Engineer: The site on this Halobacterial output domain-containing protein from Dyella offers a strand edge and a few hydrophobic side chains amid many charged ones. How does a minibinder make up for stripping water from such a surface?

The target is: MDTPTGPVTLLPSASSAPDAVSPATGGDEAVIRQVGAVIRRHQLTSLADTCLDYLVDNADGATVNVDVHEKHDTVCGGDPETSPRLFSFKLDRASGQLTTDALDLADGDFQPIQ

The starting binder is: GPIIISKKEIDELVEELEKALSISIDAFYSKLEEIRKKRPRKARILMWYLKKNNKFLFTLALEYIRKSSF

Computed backbone of the complex, before any changes:
């Protein structure tokens, strides 16, 4: 059972996710919270927050990269064998500037977004 | 709620699959099935990642999934 909203997601005192939690990578939750707020504020997708999943590349460097994926299941729709990327975000660590390709999907250029 | 998977976590899953494959194709399939059963949402993102970045492993994984999905 792999639903993000069911009571099962709270089972063994783990509070964050139904899948196993990776070792702490620092800041991933904060970045995802920021990205989620931006997605909702700008209505970048009609998918509910519970139908989005995130891949975060928080390795060394100047930027944090976030790929936003569709969760597919009977509630969220789509092919249950896939989880396609919708769009991505880049967070500049020094300035805090966020850019995304969600505003220019035809060309895929990253543009500032607040 | 939504899940968060890190690139480090993806890299670790790929390494586990490569190590299993170095033993045998059956070990690879067993590890893949373990990941799919225990971490299904992360497994789907892993498949997307493999399709983009490791076509060899993607092809092996897809063949297993097609056979086991029926």
């Amino acid at each position: 059972m792999d639903t993000p909203t069911g009571p099962v997601t709270l089972l063994p005192s783990a509070s964050s996710a139904p899948d196993a939690v990776s070792p702490a990578t620092g800041g991933d939750e904060a970045v995802i919270r920021q990205v989620g707020a931006v997605i909702r504020r700008h209505q970048l997708t009609s998918l509910a927050d519970t139908c989005l999943d995130y891949l975060v590349d928080n390795a060394d460097g100047a930027t944090v990269n976030v790929d936003v994926h569709e969760k597919h299941d009977t509630v969220c729709g789509g092919d249950p064998e896939t989880s396609p990327r919708l769009f991505s975000f880049k967070l500049d660590r020094a300035s805090g500037q966020l850019t995304t390709d969600a505003l220019d999907l035809a060309d895929g250029d990253f543009q500032p977004i607040q | 709620g939504p899940i968060i998977i890190s690139k480090k976590e993806i890299d670790e899953l790929v390494e586990e699959l490569e190590k299993a494959l170095s033993i045998s194709i059956d070990a690879f399939y067993s590890k893949l099935e373990e990941i799919r059963k225990k971490r299904p949402r992360k497994a789907r993102i892993l498949m997307w990642y493999l399709k983009k970045n490791n076509k060899f492993l993607f092809t092996l994984a897809l063949e297993y999934i097609r056979k086991s999905s029926f």

Analyst: All structures and outcomes here are computed, so real binding may differ. The binder's N-terminal segment pairs with the target backbone at Y54 and V56, while its second and third helices reach target E81, H69 and R85. Each mutant is compared with the incumbent, the best design so far.

Engineer: Does the binder with K7→N and R44→K bind less or more avidly?

Analyst: Much less avidly, the model predicts. At the start of helix 1, N7 keeps lysine's backbone hydrogen bond to target V56 and its contact with D57. In helix 3, K44 still bonds to the target's P80 backbone and adds H72. These contacts don't explain the loss.

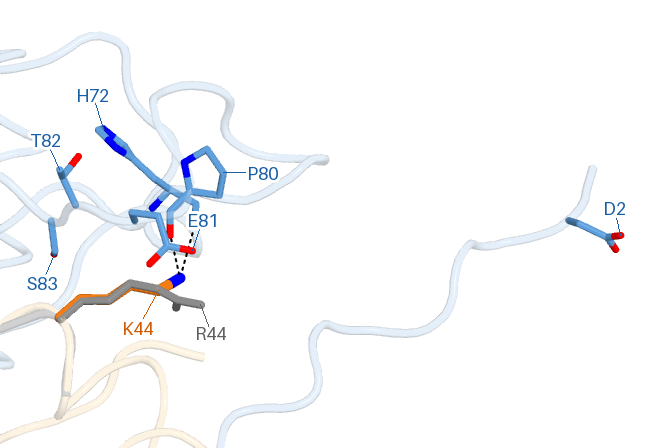
R44→K is shown near target H72, P80 and E81, with the old side chain gray, the new one orange and target residues blue. Here and below, any dashes link polar atoms that lie close in one sampled model; a bond that most other predictions lack is treated as absent in the text.

Engineer: What happens to binding with R39→K and R41→K?

Analyst: It is predicted to get far weaker, with no reliable placement on the target. Binder loop residue 39 had no stable contact, while R41 in helix 3 formed a salt bridge with target D53, close to the like-charged K71. Both mutations conserve charge, so charge alone is evidently not enough.

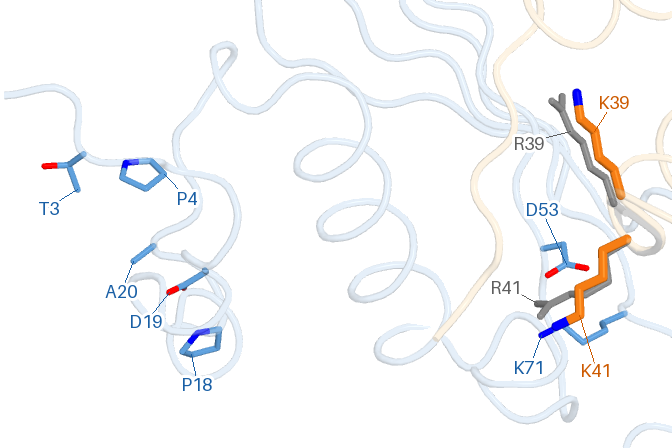
R39→K and R41→K are shown with target D19, D53 and K71.

Engineer: Is P2→Y with I3→E an upgrade?

Analyst: No, it's a predicted downgrade. In the binder's N-terminal loop, Y2 keeps proline's contact with target Y54 and adds I32. E3 retains the backbone bonds, but puts a carboxylate beside target D53, where isoleucine had packed. Repulsion may outweigh the added contact.

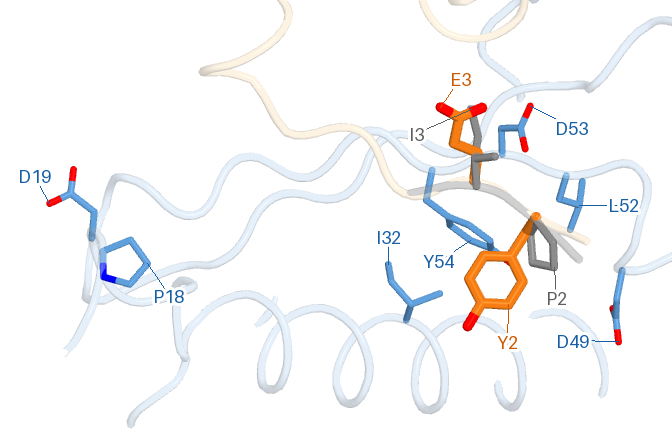
P2→Y and I3→E are shown with target I32, D53 and Y54.

Engineer: If I introduce I3→V and R36→Q, does binding go down?

Analyst: Yes, predicted binding drops steeply, and the docking becomes uncertain. Valine offers less surface to lay against target D53, and neutral glutamine cannot reproduce the salt bridge from binder helix 2 to target E81. Either could matter.

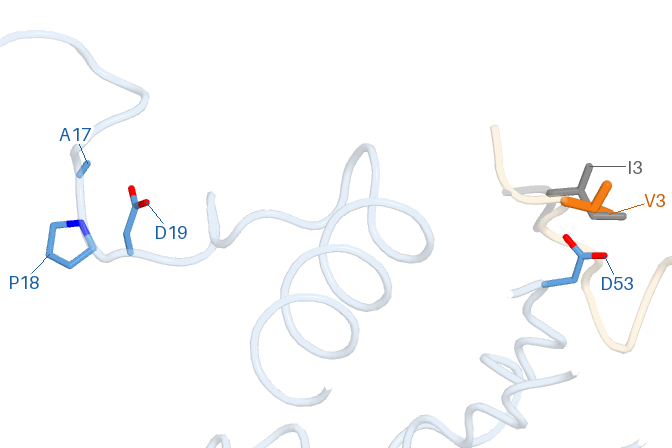
I3→V is shown near target P18, D19 and D53.

Engineer: Consider K7→N with R36→A. Does that raise, lower or preserve binding?

Analyst: It lowers it greatly in the prediction, leaving no dependable arrangement. The binder gives up positive charges near target D57 and E81. Both mutants that replace R36 fare badly, which suggests its salt bridge matters, though K7→N has also accompanied two large losses.

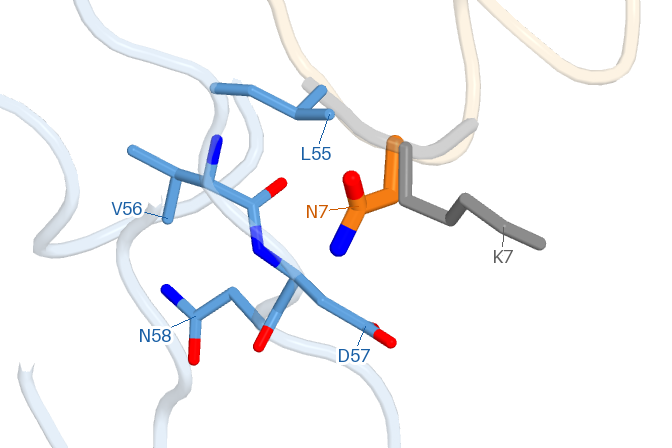
K7→N, overlaid on the incumbent's pose, is shown near target V56 and D57.

Engineer: Does the P2→A, I4→V mutant bind less or more avidly?

Analyst: About equally avidly, by prediction. A2 touches target Y54 as proline did. On the binder's strand, V4 loses target E29 but keeps I32, so a smaller hydrophobic side chain seems adequate. The incumbent stays.

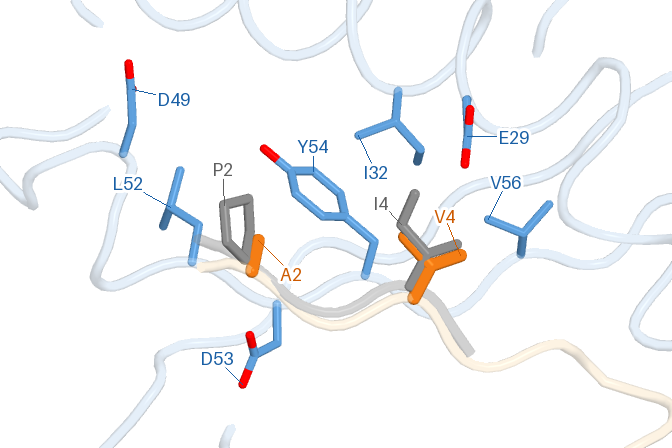
P2→A and I4→V are shown with target E29, I32 and Y54.

Engineer: What happens with G1→S and E9→F?

Analyst: Predicted binding is roughly unchanged, so neither is kept. The binder's first residue goes from no lasting contact to grazing target S15, T50, D53 and K71. Position 9 in helix 1 stays clear of the target. Binder I45 loses its contact with target L55, apparently at little cost.

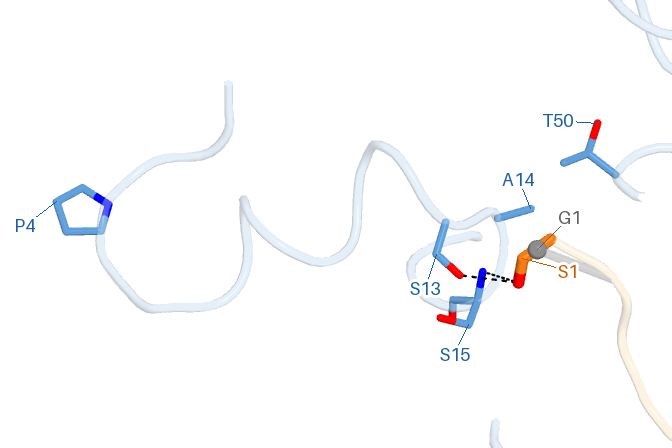
G1→S is shown near target S15 and T50.

Engineer: Is I4→R with W48→R an upgrade?

Analyst: No, it's a large predicted downgrade, without a trustworthy pose. Binder I4 lay against target E29 and I32, and W48 in helix 3 against H69 and R85. Arginines put charge where nonpolar surface was, and R48 might also repel target R85.

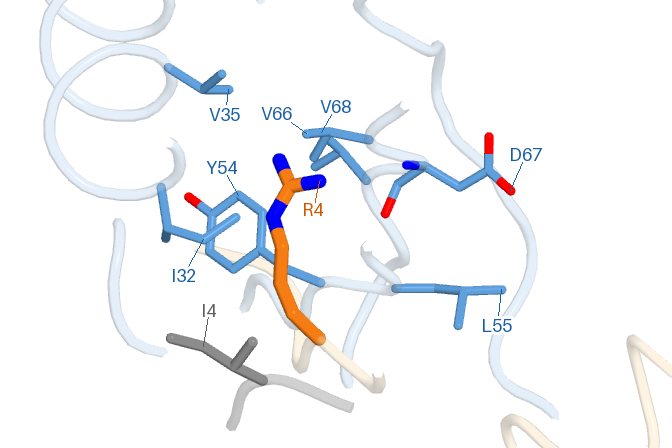
I4→R, overlaid on the incumbent's pose, is shown near target I32, V35 and Y54.

Engineer: If I introduce I5→L and P40→V, does binding go down?

Analyst: Yes, it is expected to fall sharply, and the model cannot settle on a complex. Binder I5 bonds to the backbone of target Y54 and V56 and rests on L55. Leucine lacks the beta-branching that favors strands. P40 makes no stable contact, but replacing it could disturb the start of helix 3.

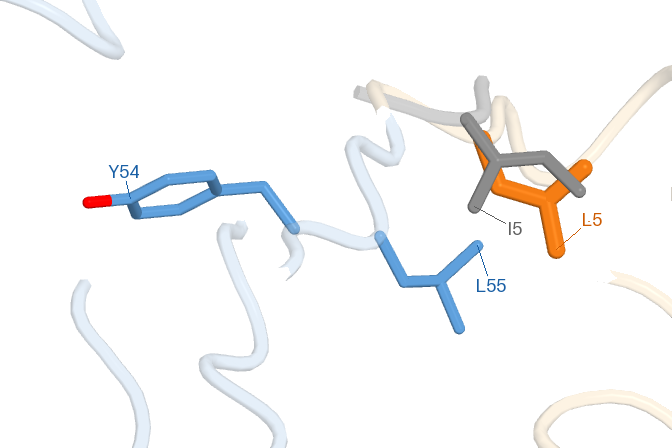
I5→L is shown beside target Y54 and L55.

Engineer: Consider E9→K with P40→A. Is binding raised, lowered or preserved?

Analyst: Lowered, the model predicts. Neither binder position holds a target contact before or after. The contact between binder I45 and target L55 goes, but that was tolerated earlier, so the cause is unclear.

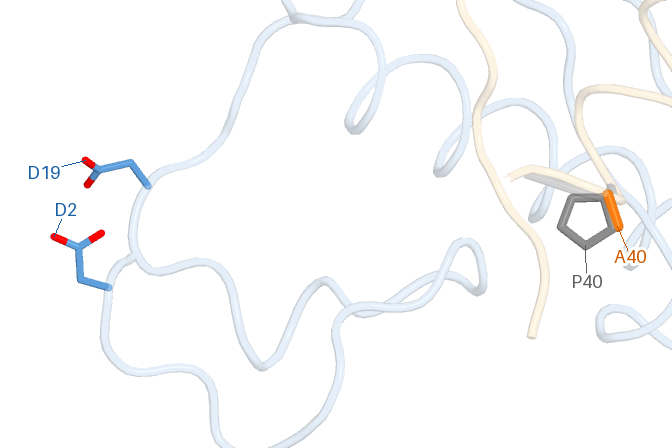
P40→A is shown with target D2 and D19.

Engineer: Does the I10→V, P40→E mutant bind less or more avidly?

Analyst: Far less avidly in the prediction, with its placement in doubt. Binder I10 in helix 1 only brushed target L55. Every mutant replacing P40 has lost ground, hinting at a structural role for proline, although each carried a second mutation.

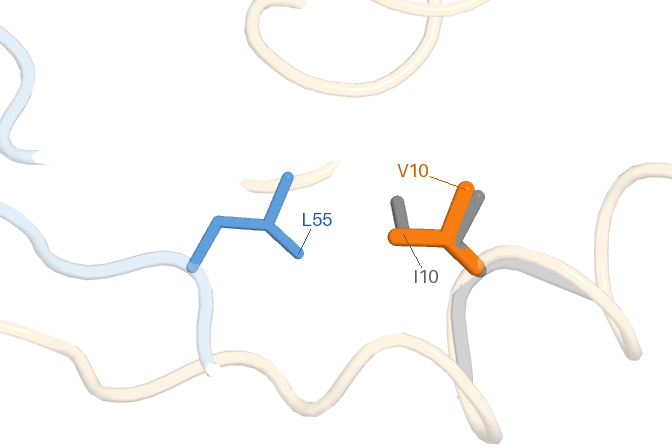
I10→V is shown near target L55.

Engineer: What happens to binding with S6→R and E34→L?

Analyst: Predicted binding improves, and this becomes the incumbent. On the binder's strand, serine only skimmed target D28, L55 and V56, whereas the long, positive arginine forms a salt bridge with D28. That is the likelier cause, though position 34 in helix 2 could help without touching the target. Binder I45 again lets go of target L55.

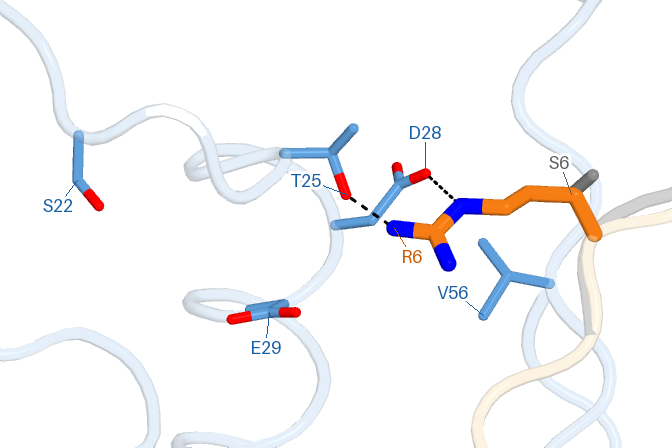
S6→R is shown near target D28, E29 and V56.

Engineer: Is I4→S with I45→Y an upgrade on that?

Analyst: No, it's a large predicted downgrade, and the binder docks differently. S4 leaves target I32 and only skims T82, S83 and P84. In helix 3, isoleucine touched target H69, and Y45 adds L55 and S83. A small polar residue at 4 may remove an anchor, or the bulky ring may force the move.

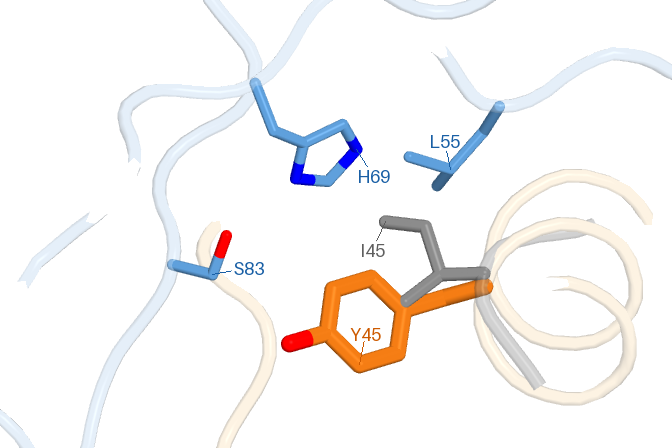
I45→Y is shown with target L55, H69 and S83, with the old binder overlaid on the new pose.

Engineer: If I introduce I3→L and R41→G, does binding go down?

Analyst: No, it is predicted to go up, and both mutations carry forward. L3 keeps the backbone bonds to target D53 and Y54 and the packing on D53. G41 gives up the D53 salt bridge but also escapes target K71. The pose shifts, and binder R44 gains a hydrogen bond to the target's H72 backbone. Relief of repulsion could contribute, which would fit lysine at 41 bringing no benefit, but leucine's share is unknown.

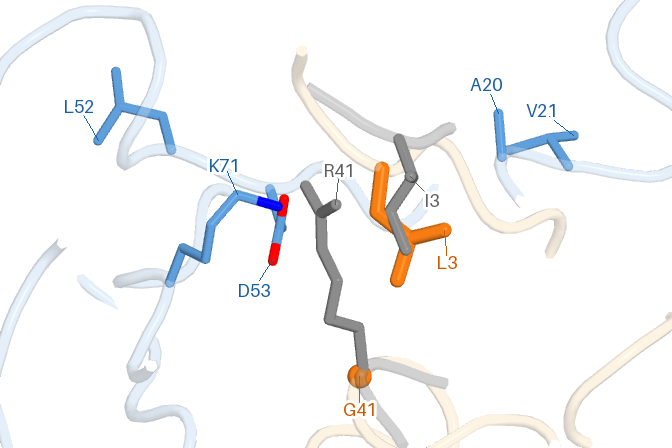
I3→L and R41→G are shown with target L52, D53 and K71.

Engineer: Consider R6→Y with I45→S. Does that raise, lower or preserve binding?

Analyst: It lowers predicted binding severely, and no convincing complex emerges. Tyrosine cannot form the salt bridge with target D28, and serine offers little nonpolar surface to target H69. The two effects can't be separated.

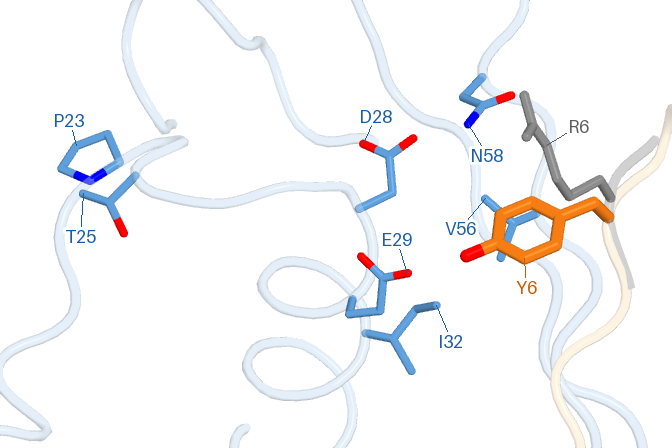
R6→Y is shown near target D28, E29 and I32.

Engineer: Does the I5→V, S22→G mutant bind less or more avidly than the incumbent?

Analyst: More avidly, the model predicts, so both are kept. V5 preserves the backbone bonds to target Y54 and V56 and the contact with L55. Position 22 in helix 1 remains off the interface. Binder R6 now also packs against target D28, and I45 regains L55. Valine, unlike leucine, is beta-branched, and its small size may let the surfaces settle closer, though G22 could contribute.

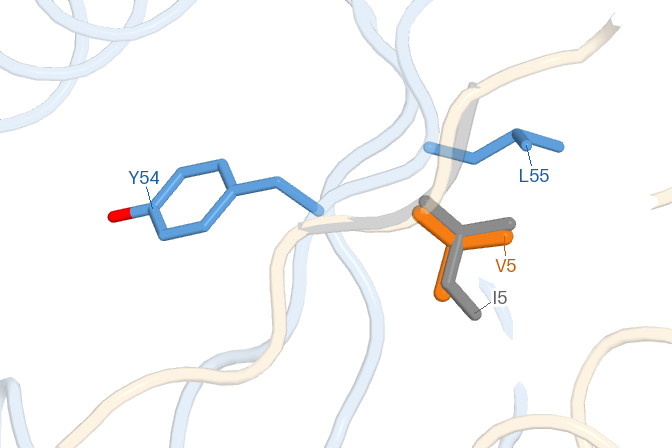
I5→V is shown beside target Y54 and L55.

Engineer: Which design comes out best overall?

Analyst: That last mutant, carrying I3→L, I5→V, S6→R, S22→G, E34→L and R41→G. It is predicted to bind far better than the start, with a confidently modelled interface.

Its sequence is: GPLIVRKKEIDELVEELEKALGISIDAFYSKLELIRKKRPGKARILMWYLKKNNKFLFTLALEYIRKSSF

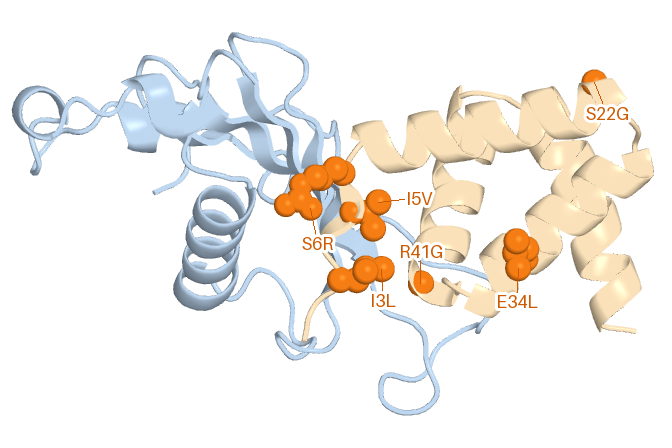
The whole final complex is shown with the target pale blue, the binder pale orange and side chains that differ from the start as orange spheres.

Engineer: So what does this target want from a binder?

Analyst: The predictions favor backbone pairing from binder positions 3, 5 and 7 to target D53, Y54 and V56. Around it they favor leucine at 3, a compact hydrophobe at 4 against target I32, and valine at 5 against L55. Binder arginines at 6 and 36 meet target D28 and E81, while R44 bonds to the backbone of H72 and P80. Binder I45 covers target L55, and W48 covers H69 and R85.

Since the mutations came in pairs, the cautions are tentative. The predictions favor keeping binder K7 and P40, and avoiding an acid at 3, polar or charged replacements at 4, 45 and 48, and a positive side chain at 41, beside the target's K71.